# Side-chain replacements in a minibinder against an actinomycete transcriptional regulator

The target was a transcriptional regulator from Actinomycetes, possibly a single domain of it: MIADDKGAVPRGYRFADHVPYDTPDDLSELQGPTSGIVRVGPHIDTSQDPTYDLADASDLIALYSAVVRAGSADDHRRLLDRATLERLWPDLVLPHRCRETWTAHFPRLRTLGLRALSV

The starting design was a 65-residue minibinder: DIIYIIKYFVSKEQLKIAQKILNEVEEILKKNVYKSEKDKEIRKILRFIILILKDAIEFLKDKLQ

Folding the sequences together gives this model.
């Protein structure tokens, strides 16, 4: 197991709490489902019925946004598909710090986000 | 600078309001079962509202740093 201390955030940031965002080690690890119904844990979606239909474009964007921002590296590997993530990346609803964390690790995602702004 | 003080206070109040609305929408989703197709469409809207609110809350928290 690789221990990653990305969360060297000083104690005392309770009011402006900045939770570190986890990422996979490599996007090639992302071989999750591309069809069907996906269920997520309460750390990702606290609703009564936390299921997403991967054939529904709105569900797919909502799922990927939620899993990227709140999922562990294990969640990312289990739930995300690389090609789907790269296609959806410009459309995901993510906090700025989350986007920066992911694009710092994966420069290809930064390129995909910039391309969406240029049109 | 008085303009900075006003902007800071407004941002702090916006943060409180956004957190309150987020809590209310999360409670709606937590307490309800969405069985009909119309209910599922409402759930989709609420899910995006939550995502947008969480993004706005983090942005406001960063501004208040």
């Amino acid at each position: 197991m690789i221990a990653d201390d990305k969360g060297a955030v000083p104690r005392g940031y309770r009011f402006a709490d900045h939770v570190p965002y986890d990422t996979p080690d490599d996007l090639s690890e992302l071989q999750g489902p591309t069809s069907g119904i996906v269920r997520v844990g309460p750390h990702i979606d606290t609703s009564q019925d936390p299921t997403y239909d991967l054939a529904d474009a709105s569900d797919l964007i909502a799922l990927y946004s939620a899993v990227v921002r709140a999922g562990s590296a294990d969640d990312h590997r289990r739930l995300l598909d690389r090609a789907t993530l790269e296609r959806l990346w410009p459309d995901l609803v993510l906090p700025h710090r989350c986007r920066e964390t992911w694009t710092a690790h994966f420069p290809r995602l930064r390129t995909l986000g910039l391309r969406a702004l240029s049109v | 600078d008085i303009i900075y003080i006003i902007k800071y206070f407004v941002s702090k109040e916006q943060l409180k309001i956004a957190q309150k609305i987020l809590n209310e929408v999360e409670e709606i989703l937590k307490k309800n079962v969405y069985k009909s197709e119309k209910d599922k469409e409402i759930r989709k809207i609420l899910r995006f509202i939550i995502l947008i609110l969480k993004d706005a809350i983090e942005f406001l928290k960063d501004k208040l740093q």

The site combined an acidic stretch of the target (Asp45, Asp49, Asp56 and Asp59), a largely nonpolar patch around Ile61, Ala62 and Val93, and a flank bearing Tyr21, Arg69, Pro95 and Arg97. The binder laid its second helix across these, while the end of its first helix met target Ser47 and Gln48.

All structures and binding effects described here were computed, and none was measured. Each candidate was made from, and compared with, the best design up to that point, called the parent.

## Arg47Thr

Set against the parent, the Arg47Thr candidate was predicted to bind far more weakly. Binder Arg47, on the second helix, had formed salt bridges with target Asp45 and Asp59, hydrogen-bonded to the backbone of Asp49 and Thr51, and rested against Tyr52. The candidate could not be placed reliably, but a short, neutral threonine presumably could not reach or satisfy these partners.

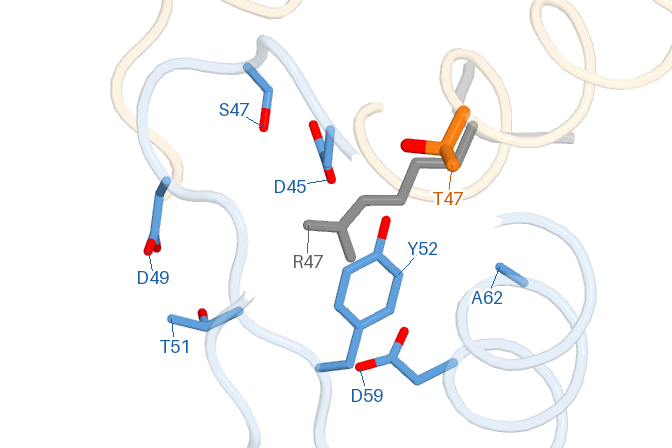
Arg47Thr near target Asp45, Asp49, Thr51, Tyr52 and Asp59, with the old side chain gray, the new one orange and target residues blue. Each close-up shows one of several predicted models, with close polar atoms joined by dashes; a bond that most other predictions lack is treated as absent in the text.

## Glu58Trp

The model estimated that Glu58Trp greatly diminished binding. Binder Glu58, further along that helix, had hydrogen-bonded to target Tyr21, lain against Pro95 and paired with Arg97. No dependable complex emerged, and I suspect that the bulky indole was a poor substitute for a carboxylate beside these polar groups.

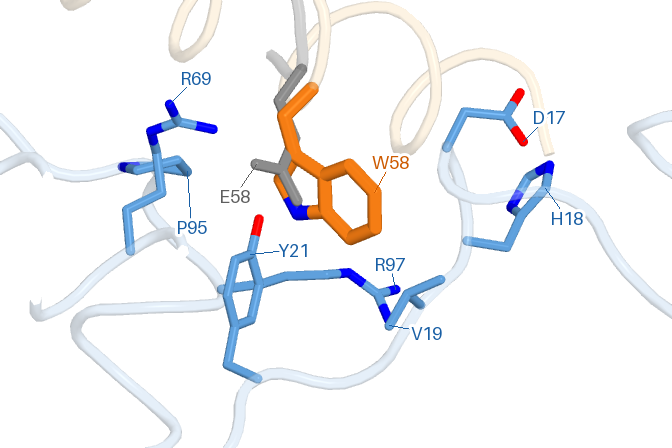
Glu58Trp with target Tyr21, Pro95 and Arg97.

## Ile52Leu

The Ile52Leu candidate was expected to bind about as well as the parent. Binder Ile52 had only grazed target Val93, and leucine made fuller contact. That small hydrophobic adjustment brought no evident benefit, so the isoleucine stayed.

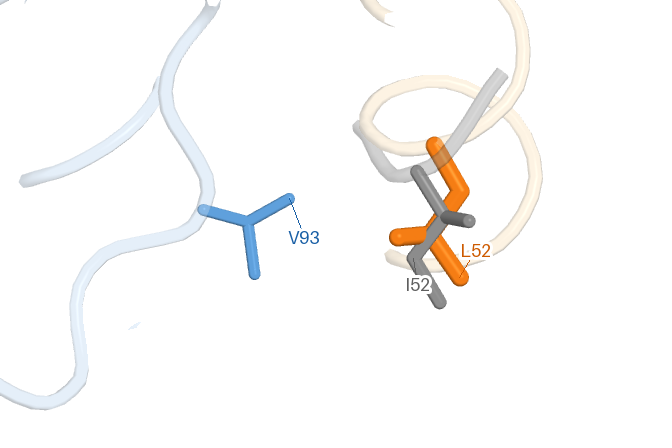
Ile52Leu beside target Val93.

## Ile17Glu

Between the parent and the Ile17Glu candidate, the prediction favored neither. Position 17, on the binder's first helix, had no lasting contact with the target as either residue, which probably explains why the new charge mattered little. The parent was kept.

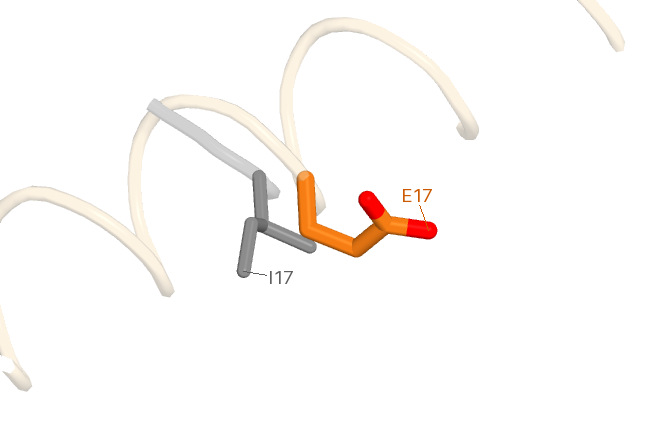
Ile17Glu, with no target residue close enough to be drawn.

## Leu15Phe, Arg47Ala and Leu51Glu

Under Leu15Phe, Arg47Ala and Leu51Glu together, predicted affinity fell steeply. Binder Leu15 had been away from the interface, but alanine removed the charged group of Arg47, and glutamate put a charge where Leu51 had nestled against target Ala62, Ser65 and Val93. Either could plausibly have been costly, though the combination, whose placement was uncertain, could not separate them.

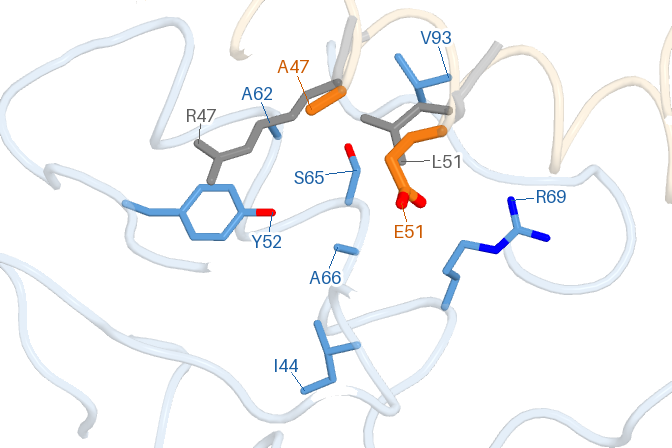
Arg47Ala and Leu51Glu with target Tyr52, Ala62, Ser65 and Val93.

## Arg47Tyr

Compared with the parent, Arg47Tyr gave much weaker modelled binding and no trustworthy arrangement of the complex. Tyrosine is large and can donate a hydrogen bond, but it cannot form the salt bridges that binder Arg47 had made with target Asp45 and Asp59. Taken with the threonine result, this suggested that the site needed arginine's charge and hydrogen-bonding pattern as well as its length.

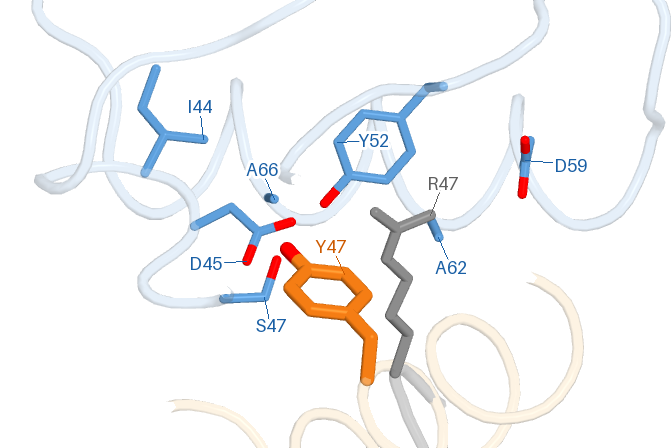
Arg47Tyr among target Asp45, Tyr52 and Asp59.

## Leu51Trp

The calculation indicated that Leu51Trp sharply reduced binding. Binder Leu51 had fitted against target Ala62, Ser65 and Val93, whereas the tryptophan candidate found no well-defined position. Both side chains are hydrophobic, so the likely problem was size, with too little room for an indole against the target helix.

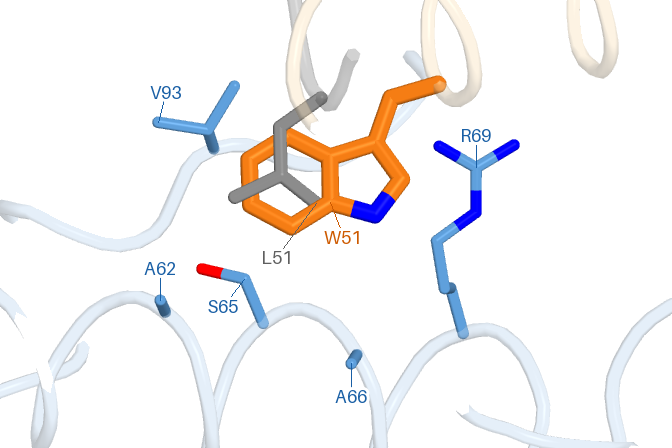
Leu51Trp facing target Ala62, Ser65, Ala66 and Val93.

## Leu15Glu, Glu58Asp and Asp62Ala

The candidate carrying Leu15Glu, Glu58Asp and Asp62Ala was expected to bind less tightly than the parent. It shortened the binder acid facing target Tyr21 and Arg97, removed the Asp62 side chain that had hydrogen-bonded to target His18, and charged a first-helix position outside the interface. The resulting complex was uncertain, and the loss could not be assigned to any one replacement.

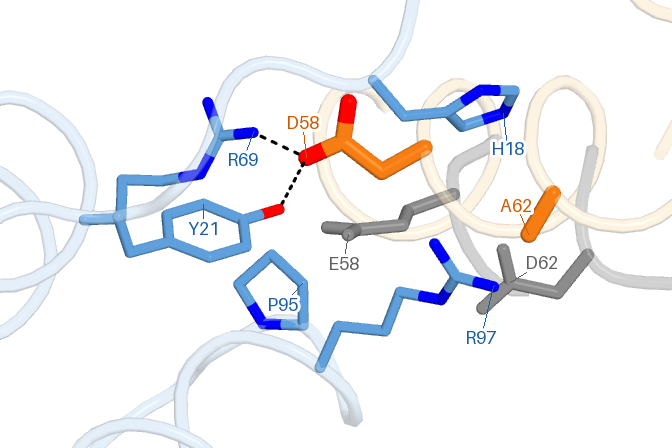
Glu58Asp and Asp62Ala with target His18, Tyr21, Pro95 and Arg97.

## Leu29Ile, Glu58Lys and Asp62His

Between the parent and the candidate with Leu29Ile, Glu58Lys and Asp62His, the predicted better binder was the parent, by a wide margin. Binder Leu29 had contacted target Ser47, and Asp62 had bonded to target His18. Lysine at binder position 58 would face target Arg97 with a like charge, making repulsion a reasonable suspect, but with several changes and no reliable placement that remained a guess.

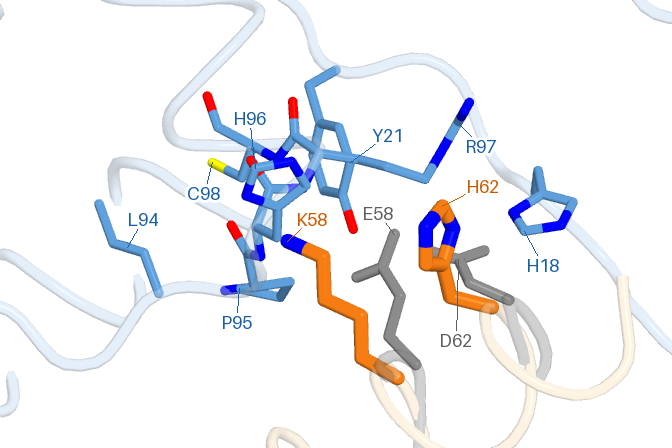
Glu58Lys and Asp62His near target His18, Tyr21, Pro95 and Arg97.

## Lys30His, Arg47Ala and Asp55Ile

With Lys30His, Arg47Ala and Asp55Ile, computed affinity dropped a long way. Binder Lys30 had merely brushed the target loop from Thr46 to Gln48, and Asp55 had rested on target Pro95. The model gave no credible complex. Losing binder Arg47 could have been enough, judging by its single replacements, so this said little about the other two positions.

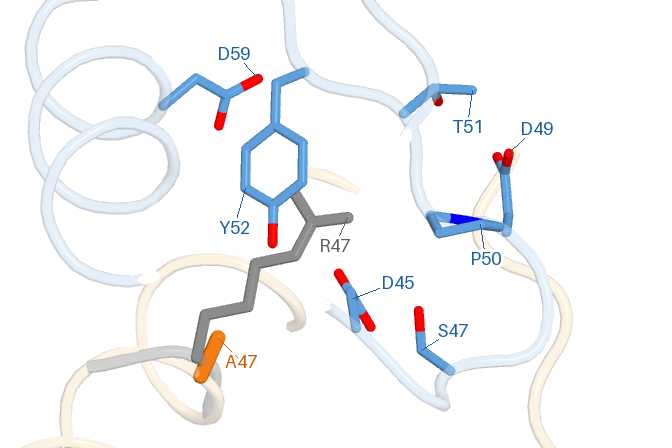
Arg47Ala with target Asp45, Asp49, Thr51, Tyr52 and Asp59.

## Lys54Tyr

Against the parent, the Lys54Tyr candidate was predicted to bind far more tightly. Binder Lys54, on the second helix, had lain against target Arg69, placing like charges together. Tyrosine kept that contact, probably relieving the repulsion and offering an aromatic face to the arginine.

Contacts also appeared nearby: binder Leu51 reached target Ala66, binder Asp55 reached Leu94, and binder Glu58 hydrogen-bonded to the backbone of His96. The helix seemed to sit more snugly, and this candidate became the parent.

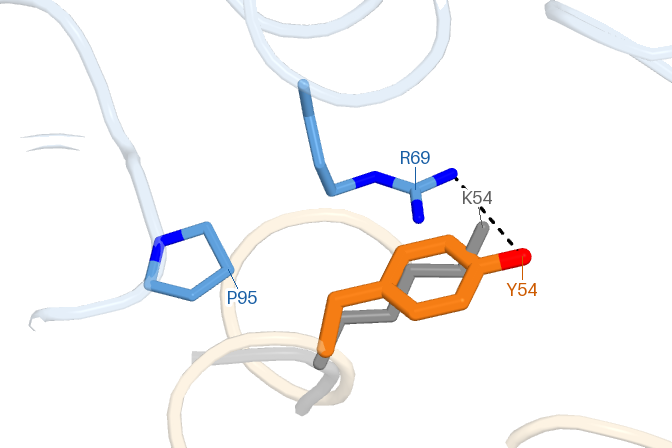
Lys54Tyr beside target Arg69 and Pro95.

## Leu29Tyr

By the model's estimate, Leu29Tyr weakened binding severely. Binder Leu29, near the end of the first helix, had leaned on target Ser47 while its backbone hydrogen-bonded to that of Gln48. Tyrosine could in principle make the same backbone bond, so its larger ring may have prevented the close approach, although the complex was too uncertain to show this. The leucine stayed.

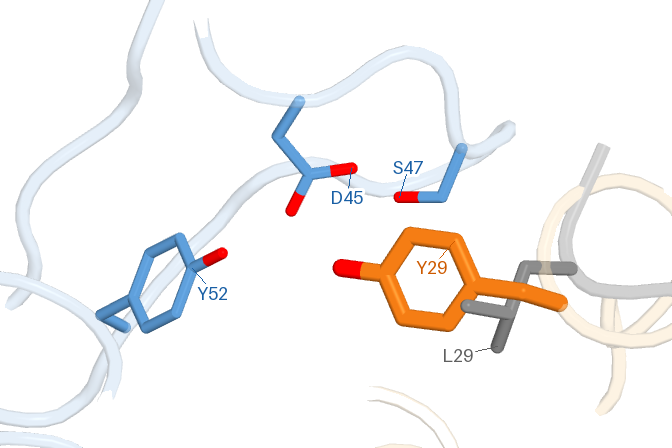
Leu29Tyr near target Asp45, Ser47 and Tyr52.

## Gln14Glu

The Gln14Glu candidate was expected to hold the target about as well as the parent. Neither the amide nor the acid at this position on the binder's first helix engaged the target consistently, and the replacement was not carried forward.

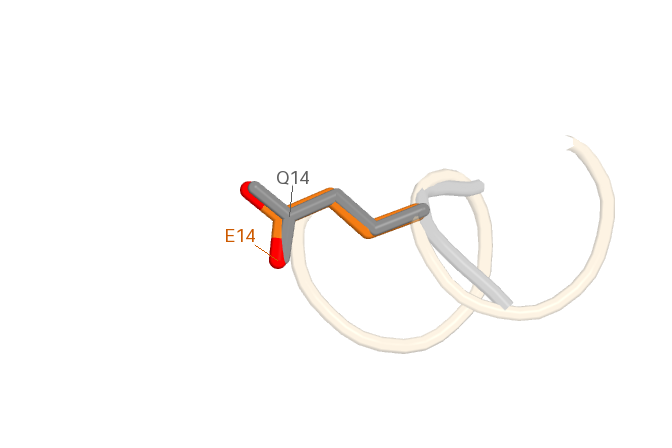
Gln14Glu, with no target residue near enough to appear.

## Asp55Ala

Of the parent and the Asp55Ala candidate, the better binder in the prediction was the candidate. Binder Asp55 had sat against target Leu94 and Pro95, while alanine touched only Pro95. Despite the reduced contact, a methyl group probably suited this nonpolar surface better than a carboxylate, which is costly to strip of water, and alanine also favors a helix. This became the new parent.

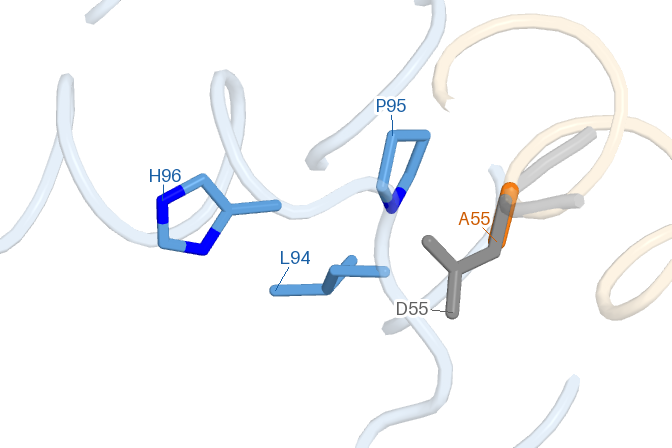
Asp55Ala against target Leu94, Pro95 and His96.

## Tyr34Phe, Arg43Lys and Phe59Tyr

Under Tyr34Phe, Arg43Lys and Phe59Tyr, predicted affinity rose. Binder Lys43 kept the salt bridge to target Asp49 and added a hydrogen bond to its backbone, one that arginine had made in the starting design but not in this parent. In the binder's loop, Phe34 lost the tyrosine's glancing contact with target Asp49, and binder position 59 stayed clear of the target throughout. The contacts did not establish which replacement helped, and all three were carried forward.

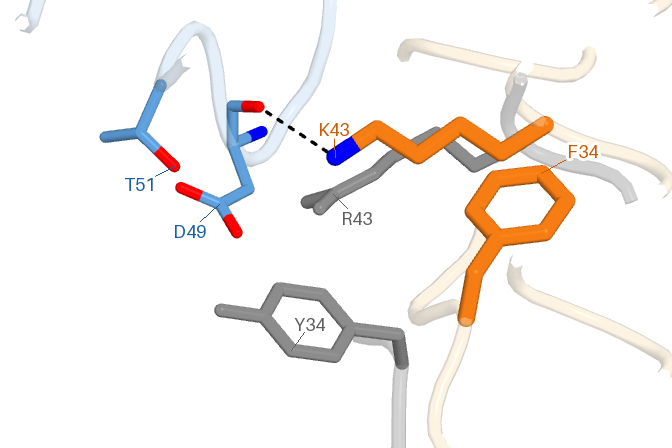
Arg43Lys and Tyr34Phe near target Asp49 and Thr51.

## Lys30Asp

Side by side, the Lys30Asp candidate and the parent were predicted to bind about equally. Both residues at binder position 30 only skimmed target Thr46, Ser47 and Gln48. Those neighbors are uncharged, which may be why reversing the charge had so little effect. The lysine was retained.

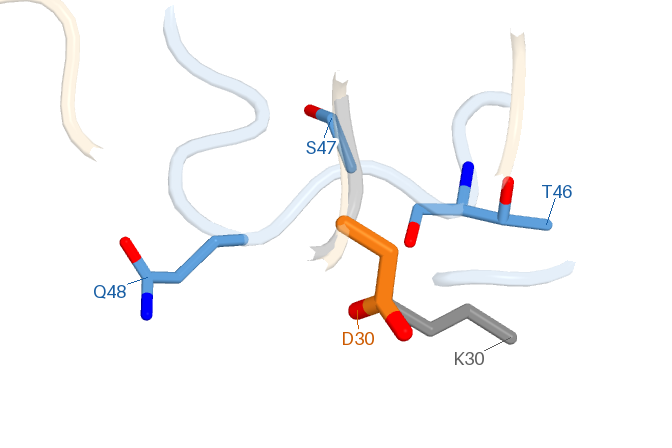
Lys30Asp alongside target Thr46, Ser47 and Gln48.

## Glu58Asp

The model found that Glu58Asp left binding essentially unchanged. Binder Asp58 preserved the hydrogen bonds to target Tyr21 and the Arg97 backbone, along with the contact with Pro95. It lost the bond to the His96 backbone but gained a salt bridge with Arg97.

Either acid therefore seemed to serve, and glutamate stayed. The earlier loss with Leu15Glu, Glu58Asp and Asp62Ala may have come from the other replacements, or from the different parent.

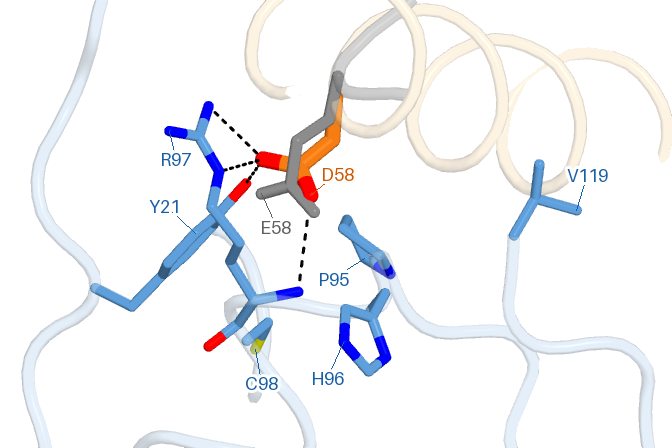
Glu58Asp with target Tyr21, Pro95, His96 and Arg97.

## Lys44Arg

The Lys44Arg candidate was expected to match the parent in binding. Binder Lys44 had formed a salt bridge with target Asp56, and arginine reached Asp59 as well. The added pairing brought no clear gain, perhaps because target Asp59 already had binder Arg47 as a partner, and the lysine was kept.

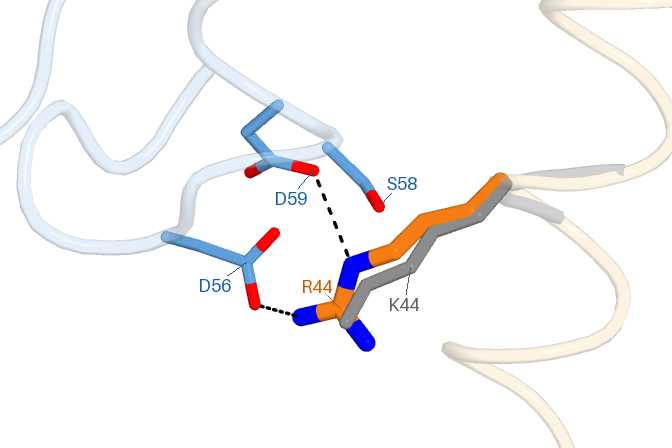
Lys44Arg near target Asp56, Ser58 and Asp59.

## The resulting design and what the target wanted

The best design carried Tyr34Phe, Arg43Lys, Lys54Tyr, Asp55Ala and Phe59Tyr: DIIYIIKYFVSKEQLKIAQKILNEVEEILKKNVFKSEKDKEIKKILRFIILILYAAIEYLKDKLQ

It was predicted to bind far better than the starting design, and its interface was modelled with confidence.

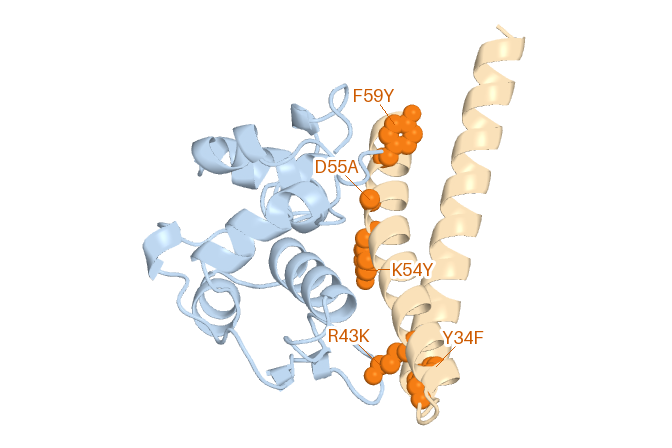
The whole final complex, with the target pale blue, the binder pale orange and side chains that differ from the start as orange spheres.

At the target's acidic stretch, the predictions favored positive side chains on the binder. Arg47 appeared central, joining target Asp45 and Asp59 to the backbone of Asp49 and Thr51, and every candidate lacking it fared far worse. Lysine or arginine served at binder positions 43 and 44, opposite target Asp49 and Asp56.

In the middle, they favored nonpolar residues of the right size. Binder Leu51 fitted against target Ala62, Ser65, Ala66 and Val93, beside binder Phe48, which covered target Ser58, Ile61, Ala62 and Val93 but was never varied. Binder Leu29 sat closely against target Ser47.

On the flank, they favored tyrosine over lysine at binder position 54, facing target Arg69, and alanine over aspartate at 55, facing Pro95. Binder position 58 suited an acid directed toward target Tyr21 and Arg97. Binder Asp62 also paired with Arg97 in the final model, though it was never tested alone.

The predictions argued against replacing binder Arg47, putting large aromatic rings at binder positions 29, 51 or 58, and probably against setting positive charges opposite the target's arginines. Single replacements at the binder's periphery, at positions 14, 17, 30 and 52, made little predicted difference.